The target was the restriction endonuclease type IV Mrr domain-containing protein from Flavobacterium columnare.

Target sequence: MIEKDIEKAIQAGLKSTGGKLWEAEVARELSNFDKVTDFGNIYKIIKNGKKFKDAGDIDVGTSKYIIECKESVSKNIKSKDYFDQFDKYLNPKNEKYINLNGRKCVLAIKSFKDNAIDITHPVFKALQRKGVIIITDLQQIKNLR

Starting minibinder sequence: QFRADLPFIRWARLLEVERVGDILIAKFRYRDPERPGRRLAIIFRPEDEDAMKRFAEEVARRQ

All structures and binding outcomes described here were computed, and none was measured.

The first mutant combined V20F and R35Y and was predicted to be harmless but no improvement, so the starting design remained the current lead. On the binder's first strand, Val20 had rested against target Leu100, whereas the larger phenylalanine lay against target Asn101, which lost its hydrogen bond to binder Glu18. Loop position 35 made no lasting contact as either arginine or tyrosine.

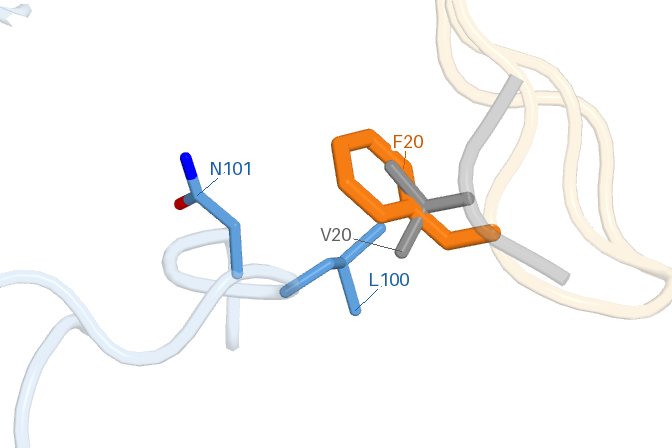
V20F is shown beside target Leu100 and Asn101, with the old side chain in gray, the new one in orange and the target residues in blue. Here and below, any dashes link polar atoms that lie close in one sampled model; the text goes by what most predictions agree on, which may be fewer bonds.

With F2Y, L15E and V20I, the modelled interface improved, and this mutant became the current lead. In the binder's N-terminal loop, Phe2 had touched target Ile46 and Gly49. Tyrosine, which adds a hydroxyl, instead met target Lys47 and Lys53 and hydrogen-bonded to Lys47. On the first strand, Glu15 kept little of leucine's contact with target Met1, while Ile20 reached both target Leu100 and Asn101. The hydrogen bond from binder Glu18 was lost again, so it appeared dispensable. No single edit could be credited.

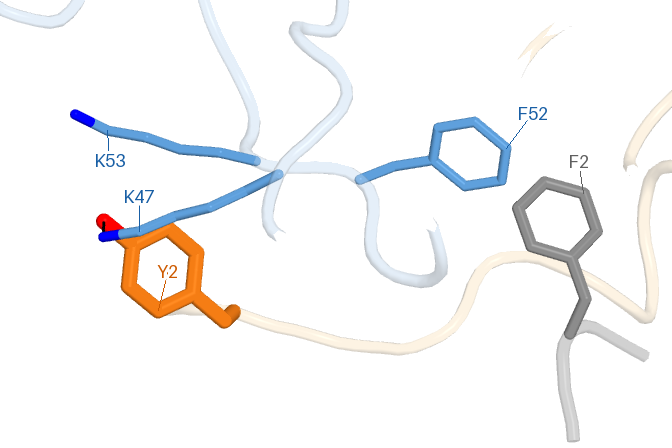
F2Y is shown with target Lys47, Phe52 and Lys53, with the old binder laid onto the new pose.

I42M with F55L gave a better predicted binder, and both edits were carried forward. On the binder's third strand, which paired with a target strand, position 42 exchanged target Phe52 for Ile46, perhaps because methionine is longer and more flexible. In the binder's helix, Phe55 had also touched target Phe52, but leucine found no regular partner. Binder Leu40 gained contact with target Ile42.

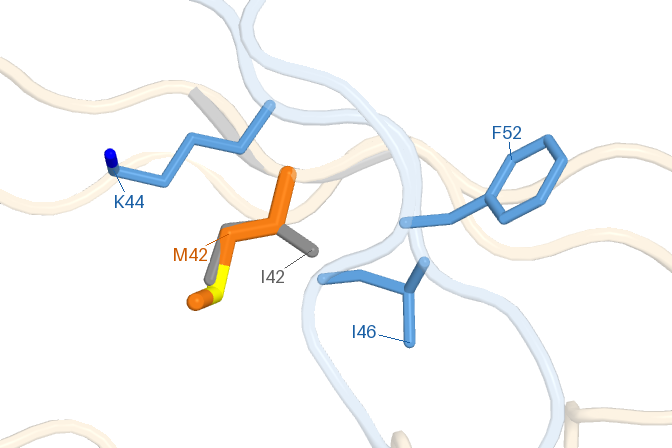
I42M is shown among target Lys44, Ile46 and Phe52.

The mutant carrying M42Y and D48Y was inferior by the score and was dropped. Binder Tyr42 lay against target Lys44 and Phe52 in place of Ile46. In the loop after the third strand, binder Asp48 had hydrogen-bonded to the backbone of target Asn48 and Gly49. Tyrosine spread over that part of the target but lost the bond to Gly49. A compact carboxylate may have suited this loop better, although the two edits were not separated.

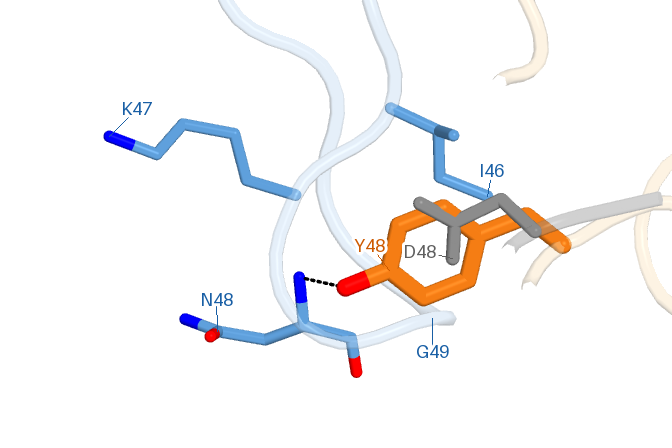
D48Y is shown against target Ile46, Lys47, Asn48 and Gly49.

When D48Y was paired with F44E, the modelled interface deteriorated sharply, and the current lead stood. Binder Phe44, on the third strand, had covered target Ile46, while glutamate held no stable contact. Binder Tyr48 only grazed target Lys51, without the aspartate's hydrogen bonds, and the binder adopted a different pose. Replacing a hydrophobic contact with a charge while removing the nearby polar anchor probably released this end of the interface.

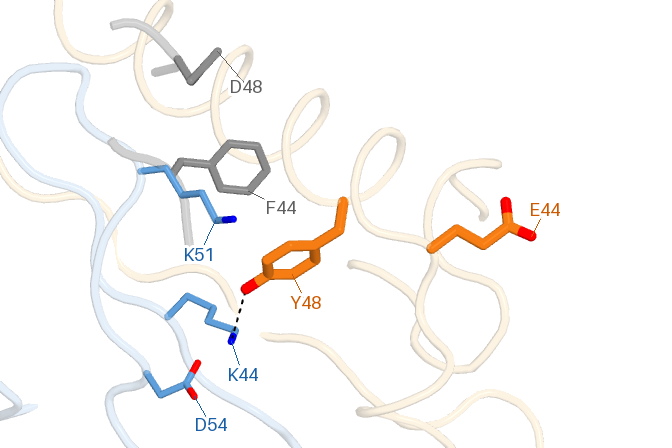
D48Y and F44E are shown with target Lys44, Lys51 and Asp54, with the old binder superimposed on the new pose.

I23V and F44W together were predicted to be very harmful and were not kept. Binder Val23, on the second strand, still touched target Leu100, and binder Trp44 still touched target Ile46, so the contacts did not explain the loss. Valine may have covered the leucine less fully, or the indole may have been too bulky.

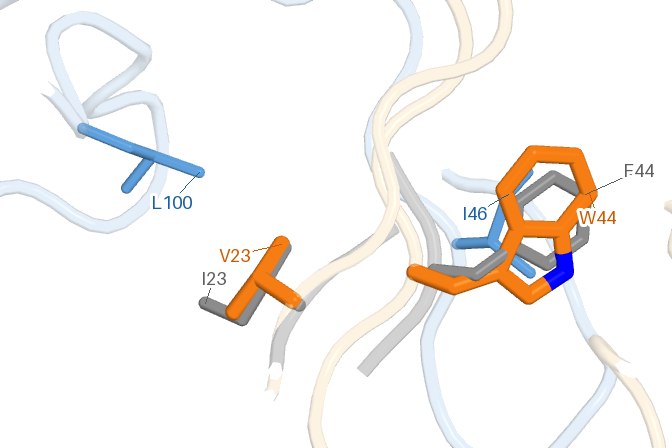
I23V and F44W are shown with target Ile46 and Leu100.

A mutant with A4G, I20V and K27H was a much poorer predicted binder than the current lead. On the second strand, binder Lys27 had formed a salt bridge with target Asp38, which the shorter, mostly neutral histidine did not replace. Binder Val20 retained target Leu100 and Asn101 as partners, and Gly4 brushed target Lys50 where alanine had made no steady contact. The lost charge pair was a plausible cause, but a looser loop or a smaller side chain at position 20 could also have contributed.

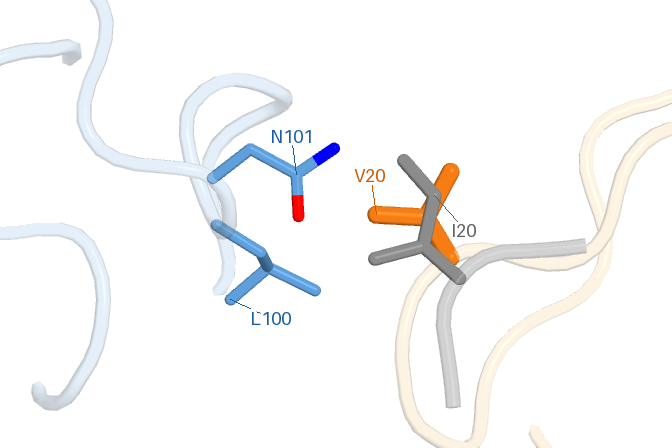
I20V is shown next to target Leu100 and Asn101.

P36W, G37Y and A41W were predicted to be harmful as a set and were discarded. Binder loop positions 36 and 37 had been free of lasting contacts. Now Trp36 lay on target Asp5, Lys8 and Ala9, and Tyr37 met target Lys20, Phe39 and Gly40 and hydrogen-bonded to Glu23. On the third strand, Trp41 preserved alanine's backbone bonds to target Ile42 and Lys44 and its contact with Tyr43. Binder Arg38 also gained contacts, but Ile20 parted from target Asn101, Ile23 from target Leu100 and Lys27 from target Asp38. The added bulk seemed to win new contacts at the expense of more useful ones.

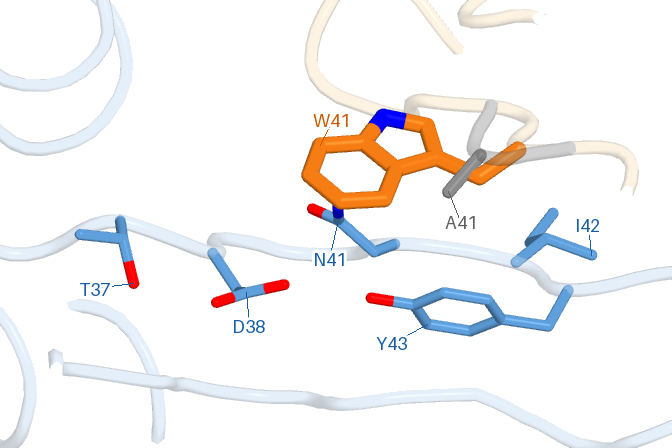
A41W is shown with target Thr37, Asp38, Asn41, Ile42 and Tyr43.

The single edit L40I was predicted to be helpful and entered the current lead. Leucine at this third-strand position had touched target Ile42 and Lys44. Isoleucine touched only Lys44, while binder Tyr2 picked up target Ile46. The local contacts did not account for the gain, but β-branched residues favor strand geometry, so isoleucine may have steadied the pairing strand.

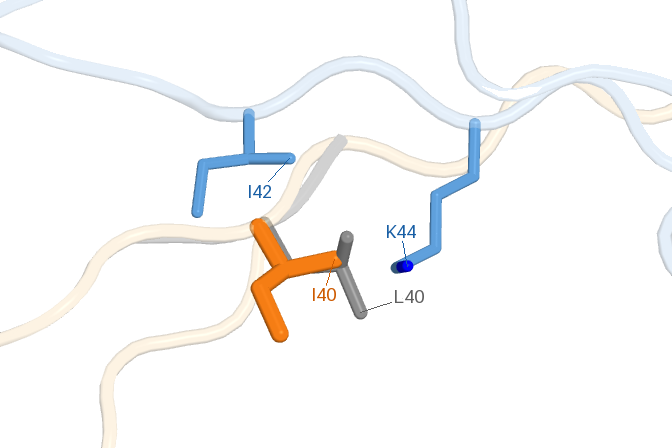
L40I is shown beside target Ile42 and Lys44.

M52A, in the binder's helix, made a poorer predicted binder, so methionine stayed. Neither side chain had a persistent target contact, yet binder Arg39 lost its hydrogen bond to the backbone of target Met1. The effect was presumably indirect, with methionine perhaps supporting the binder's own fold.

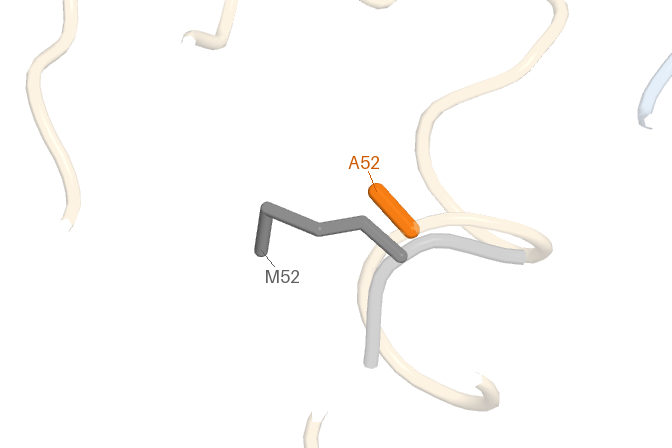
M52A is shown with no target residue near enough to be drawn.

The A4Y mutant was about level with the current lead by the score and was not adopted. Alanine in this binder loop had no regular partner, and tyrosine only skimmed target Ile46, apparently burying too little surface to matter.

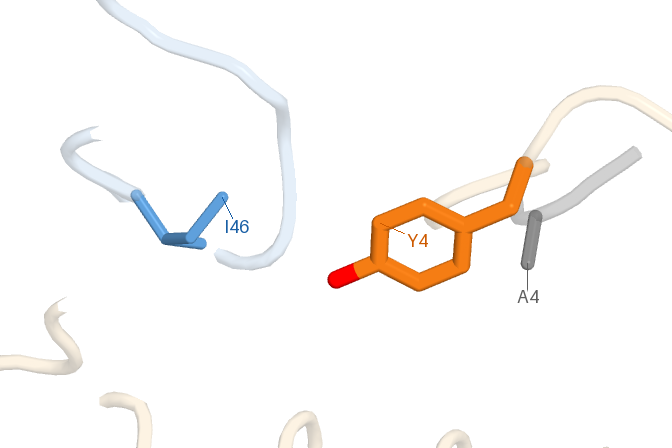
A4Y is shown near target Ile46.

Combining P7A with M42Y produced a mutant that was superior by the score and became the current lead. Binder loop position 7 made no steady contact before or after. Binder Met42 had by then settled against target Lys44, and tyrosine spanned both Lys44 and Ile46, as a broad ring can across aliphatic side chains. The pose shifted, bringing binder Phe8 onto target Ile46, Lys50 and Lys51. Meanwhile, binder Tyr2 left target Ile46, Arg29 lost its salt bridge to target Asp5, and Arg39 its bond to target Met1. The earlier setback with M42Y may therefore have reflected D48Y or the different surrounding sequence.

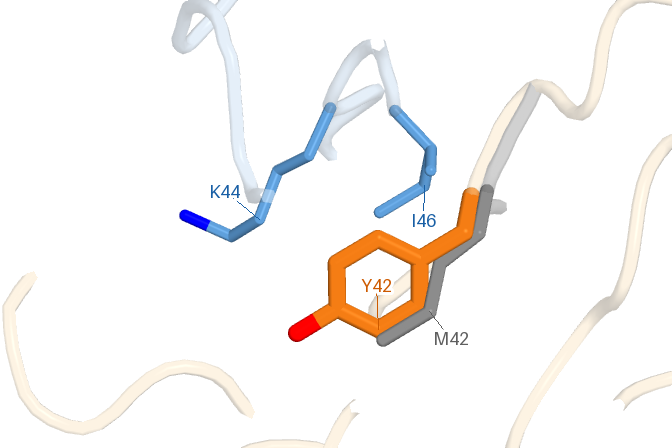
M42Y is shown with target Lys44 and Ile46.

I40L with A56L was far inferior by the score, and neither edit was retained. Binder Leu40 touched target Lys44 as isoleucine had, and helix position 56 had no stable target contact in either form. Binder Arg39 gained target Ile2 and Asn41, but Phe8 lost its hold on target Ile46, Lys50 and Lys51. The result agreed with the earlier preference for isoleucine at position 40, though A56L may have shared the blame.

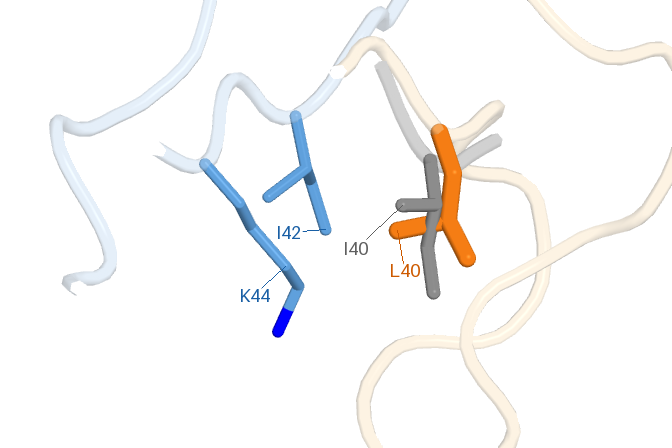
I40L is shown alongside target Ile42 and Lys44.

Under R45F alone, the modelled interface deteriorated, leaving the current lead unchanged. Binder Arg45, just past the third strand, had made only glancing contact with target Ile45 and Tyr97. Phenylalanine settled on Ile45, and the pose shifted. Binder Tyr2 gained target Lys50 and Phe52, and binder Asp5 formed a salt bridge with target Lys44, but Phe8 again came away from target Ile46, Lys50 and Lys51. A closer local fit seemed to have cost a better overall arrangement.

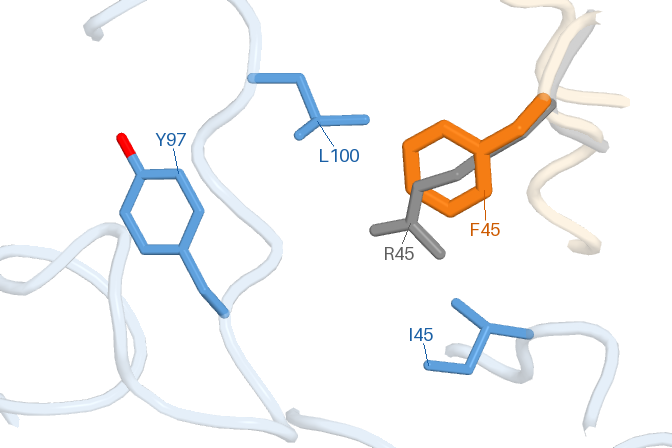
R45F is shown among target Ile45, Tyr97 and Leu100.

E18Q and A41V were jointly predicted to be helpful, and both passed into the current lead. Position 18, on the binder's first strand, had no lasting contact either way. Binder Val41 kept the backbone bonds to target Ile42 and Lys44 and the contact with Tyr43, plausibly adding strand preference with little bulk. In a shifted pose, binder Tyr30 reached target Ile42, Arg35 formed a salt bridge with target Glu23, and Arg38 bonded to the backbone of target Gly40. Binder Ile25 left target Tyr43, and Lys27 gave up target Thr37 and Asp38, so that salt bridge was apparently not essential in this pose.

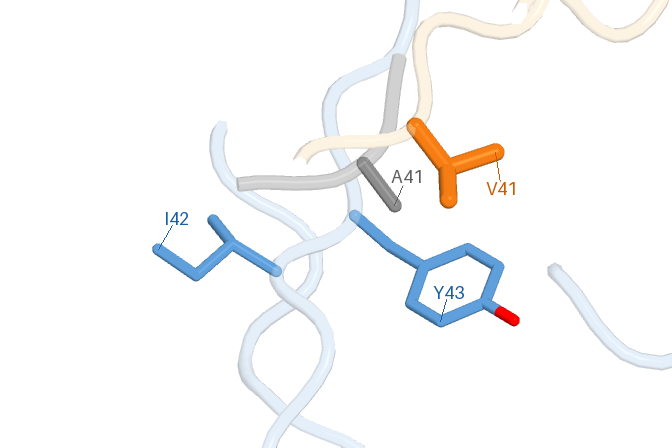
A41V is shown beside target Ile42 and Tyr43.

The mutant with V41D and D48H was a far poorer predicted binder and was set aside. Binder Asp41 kept the backbone pairing and added hydrogen bonds to target Asn41 and Tyr43, but it placed a negative charge near target Asp38. Binder His48 touched target Ile46 and Gly49 without the aspartate's bonds to the loop backbone. The pose shifted, and although binder Arg29 regained target Asp5, it also approached the like-charged target Lys8. Binder Leu6 and Phe8 both left target Ile46. Repulsion and the missing loop anchor were each likely contributors.

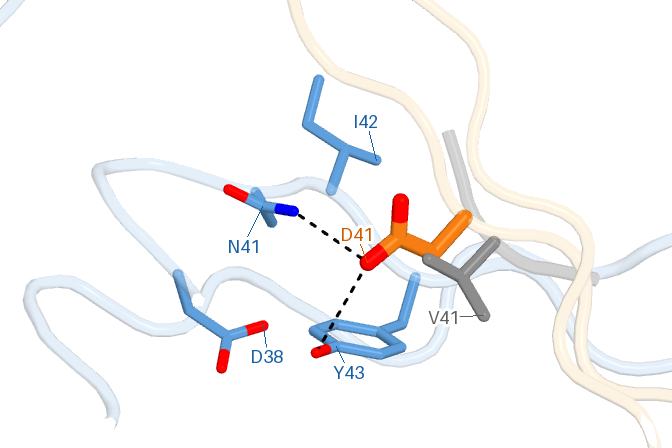
V41D is shown with target Asp38, Asn41, Ile42 and Tyr43.

The best design overall carried F2Y, P7A, L15E, E18Q, V20I, L40I, A41V, I42Y and F55L. It was a far better predicted binder than the starting design, and its interface was modelled with confidence.

Final minibinder sequence: QYRADLAFIRWARLEEVQRIGDILIAKFRYRDPERPGRRIVYIFRPEDEDAMKRLAEEVARRQ

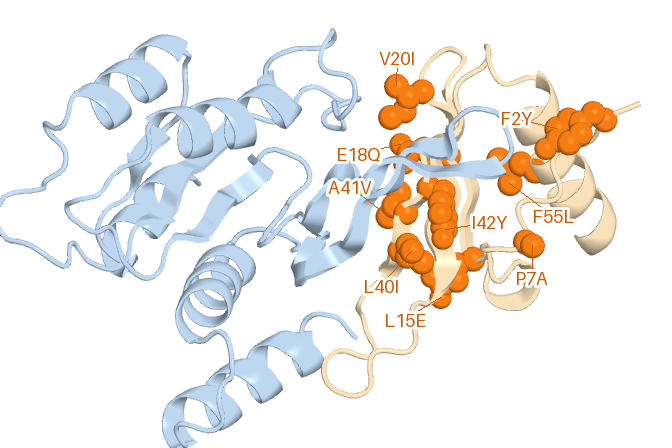
The whole final complex is shown with the target in pale blue, the binder in pale orange and the side chains that differ from the start as orange spheres.

The predictions favored a binder that extended the target's sheet, with binder positions 39, 41 and 43 pairing through the backbone with target Ile42, Lys44 and Ile46. Along that strand they favored isoleucine at 40, the only improvement isolated by a single edit, and a compact nonpolar residue such as valine at 41 against target Tyr43. Tyrosine at 42 and phenylalanine at 44 covered target Ile46, helped by binder Leu6 and Phe8. Binder Ile43, which was never varied, lay on target Ile45, Ile98 and Leu100, and binder isoleucines at 20, 23 and 25 also gathered around Leu100.

Polar contacts held both ends of the strand in the preferred model. At one end, binder Asp48 bonded to the backbone of target Asn48 and Gly49. At the other, binder Arg35 and Arg38 paired with target Glu23 and Asp57, respectively.

The predictions disfavored alanine in place of binder Met52 and phenylalanine in place of binder Arg45. On the less certain evidence of combined edits, they also argued against tryptophan or an acidic residue at 41 or 44, shortening Ile23, and replacing Asp48 with a ring. Added contacts alone were a poor guide, and the predictions tended to favor side chains that preserved the packing around target Ile46 and Leu100.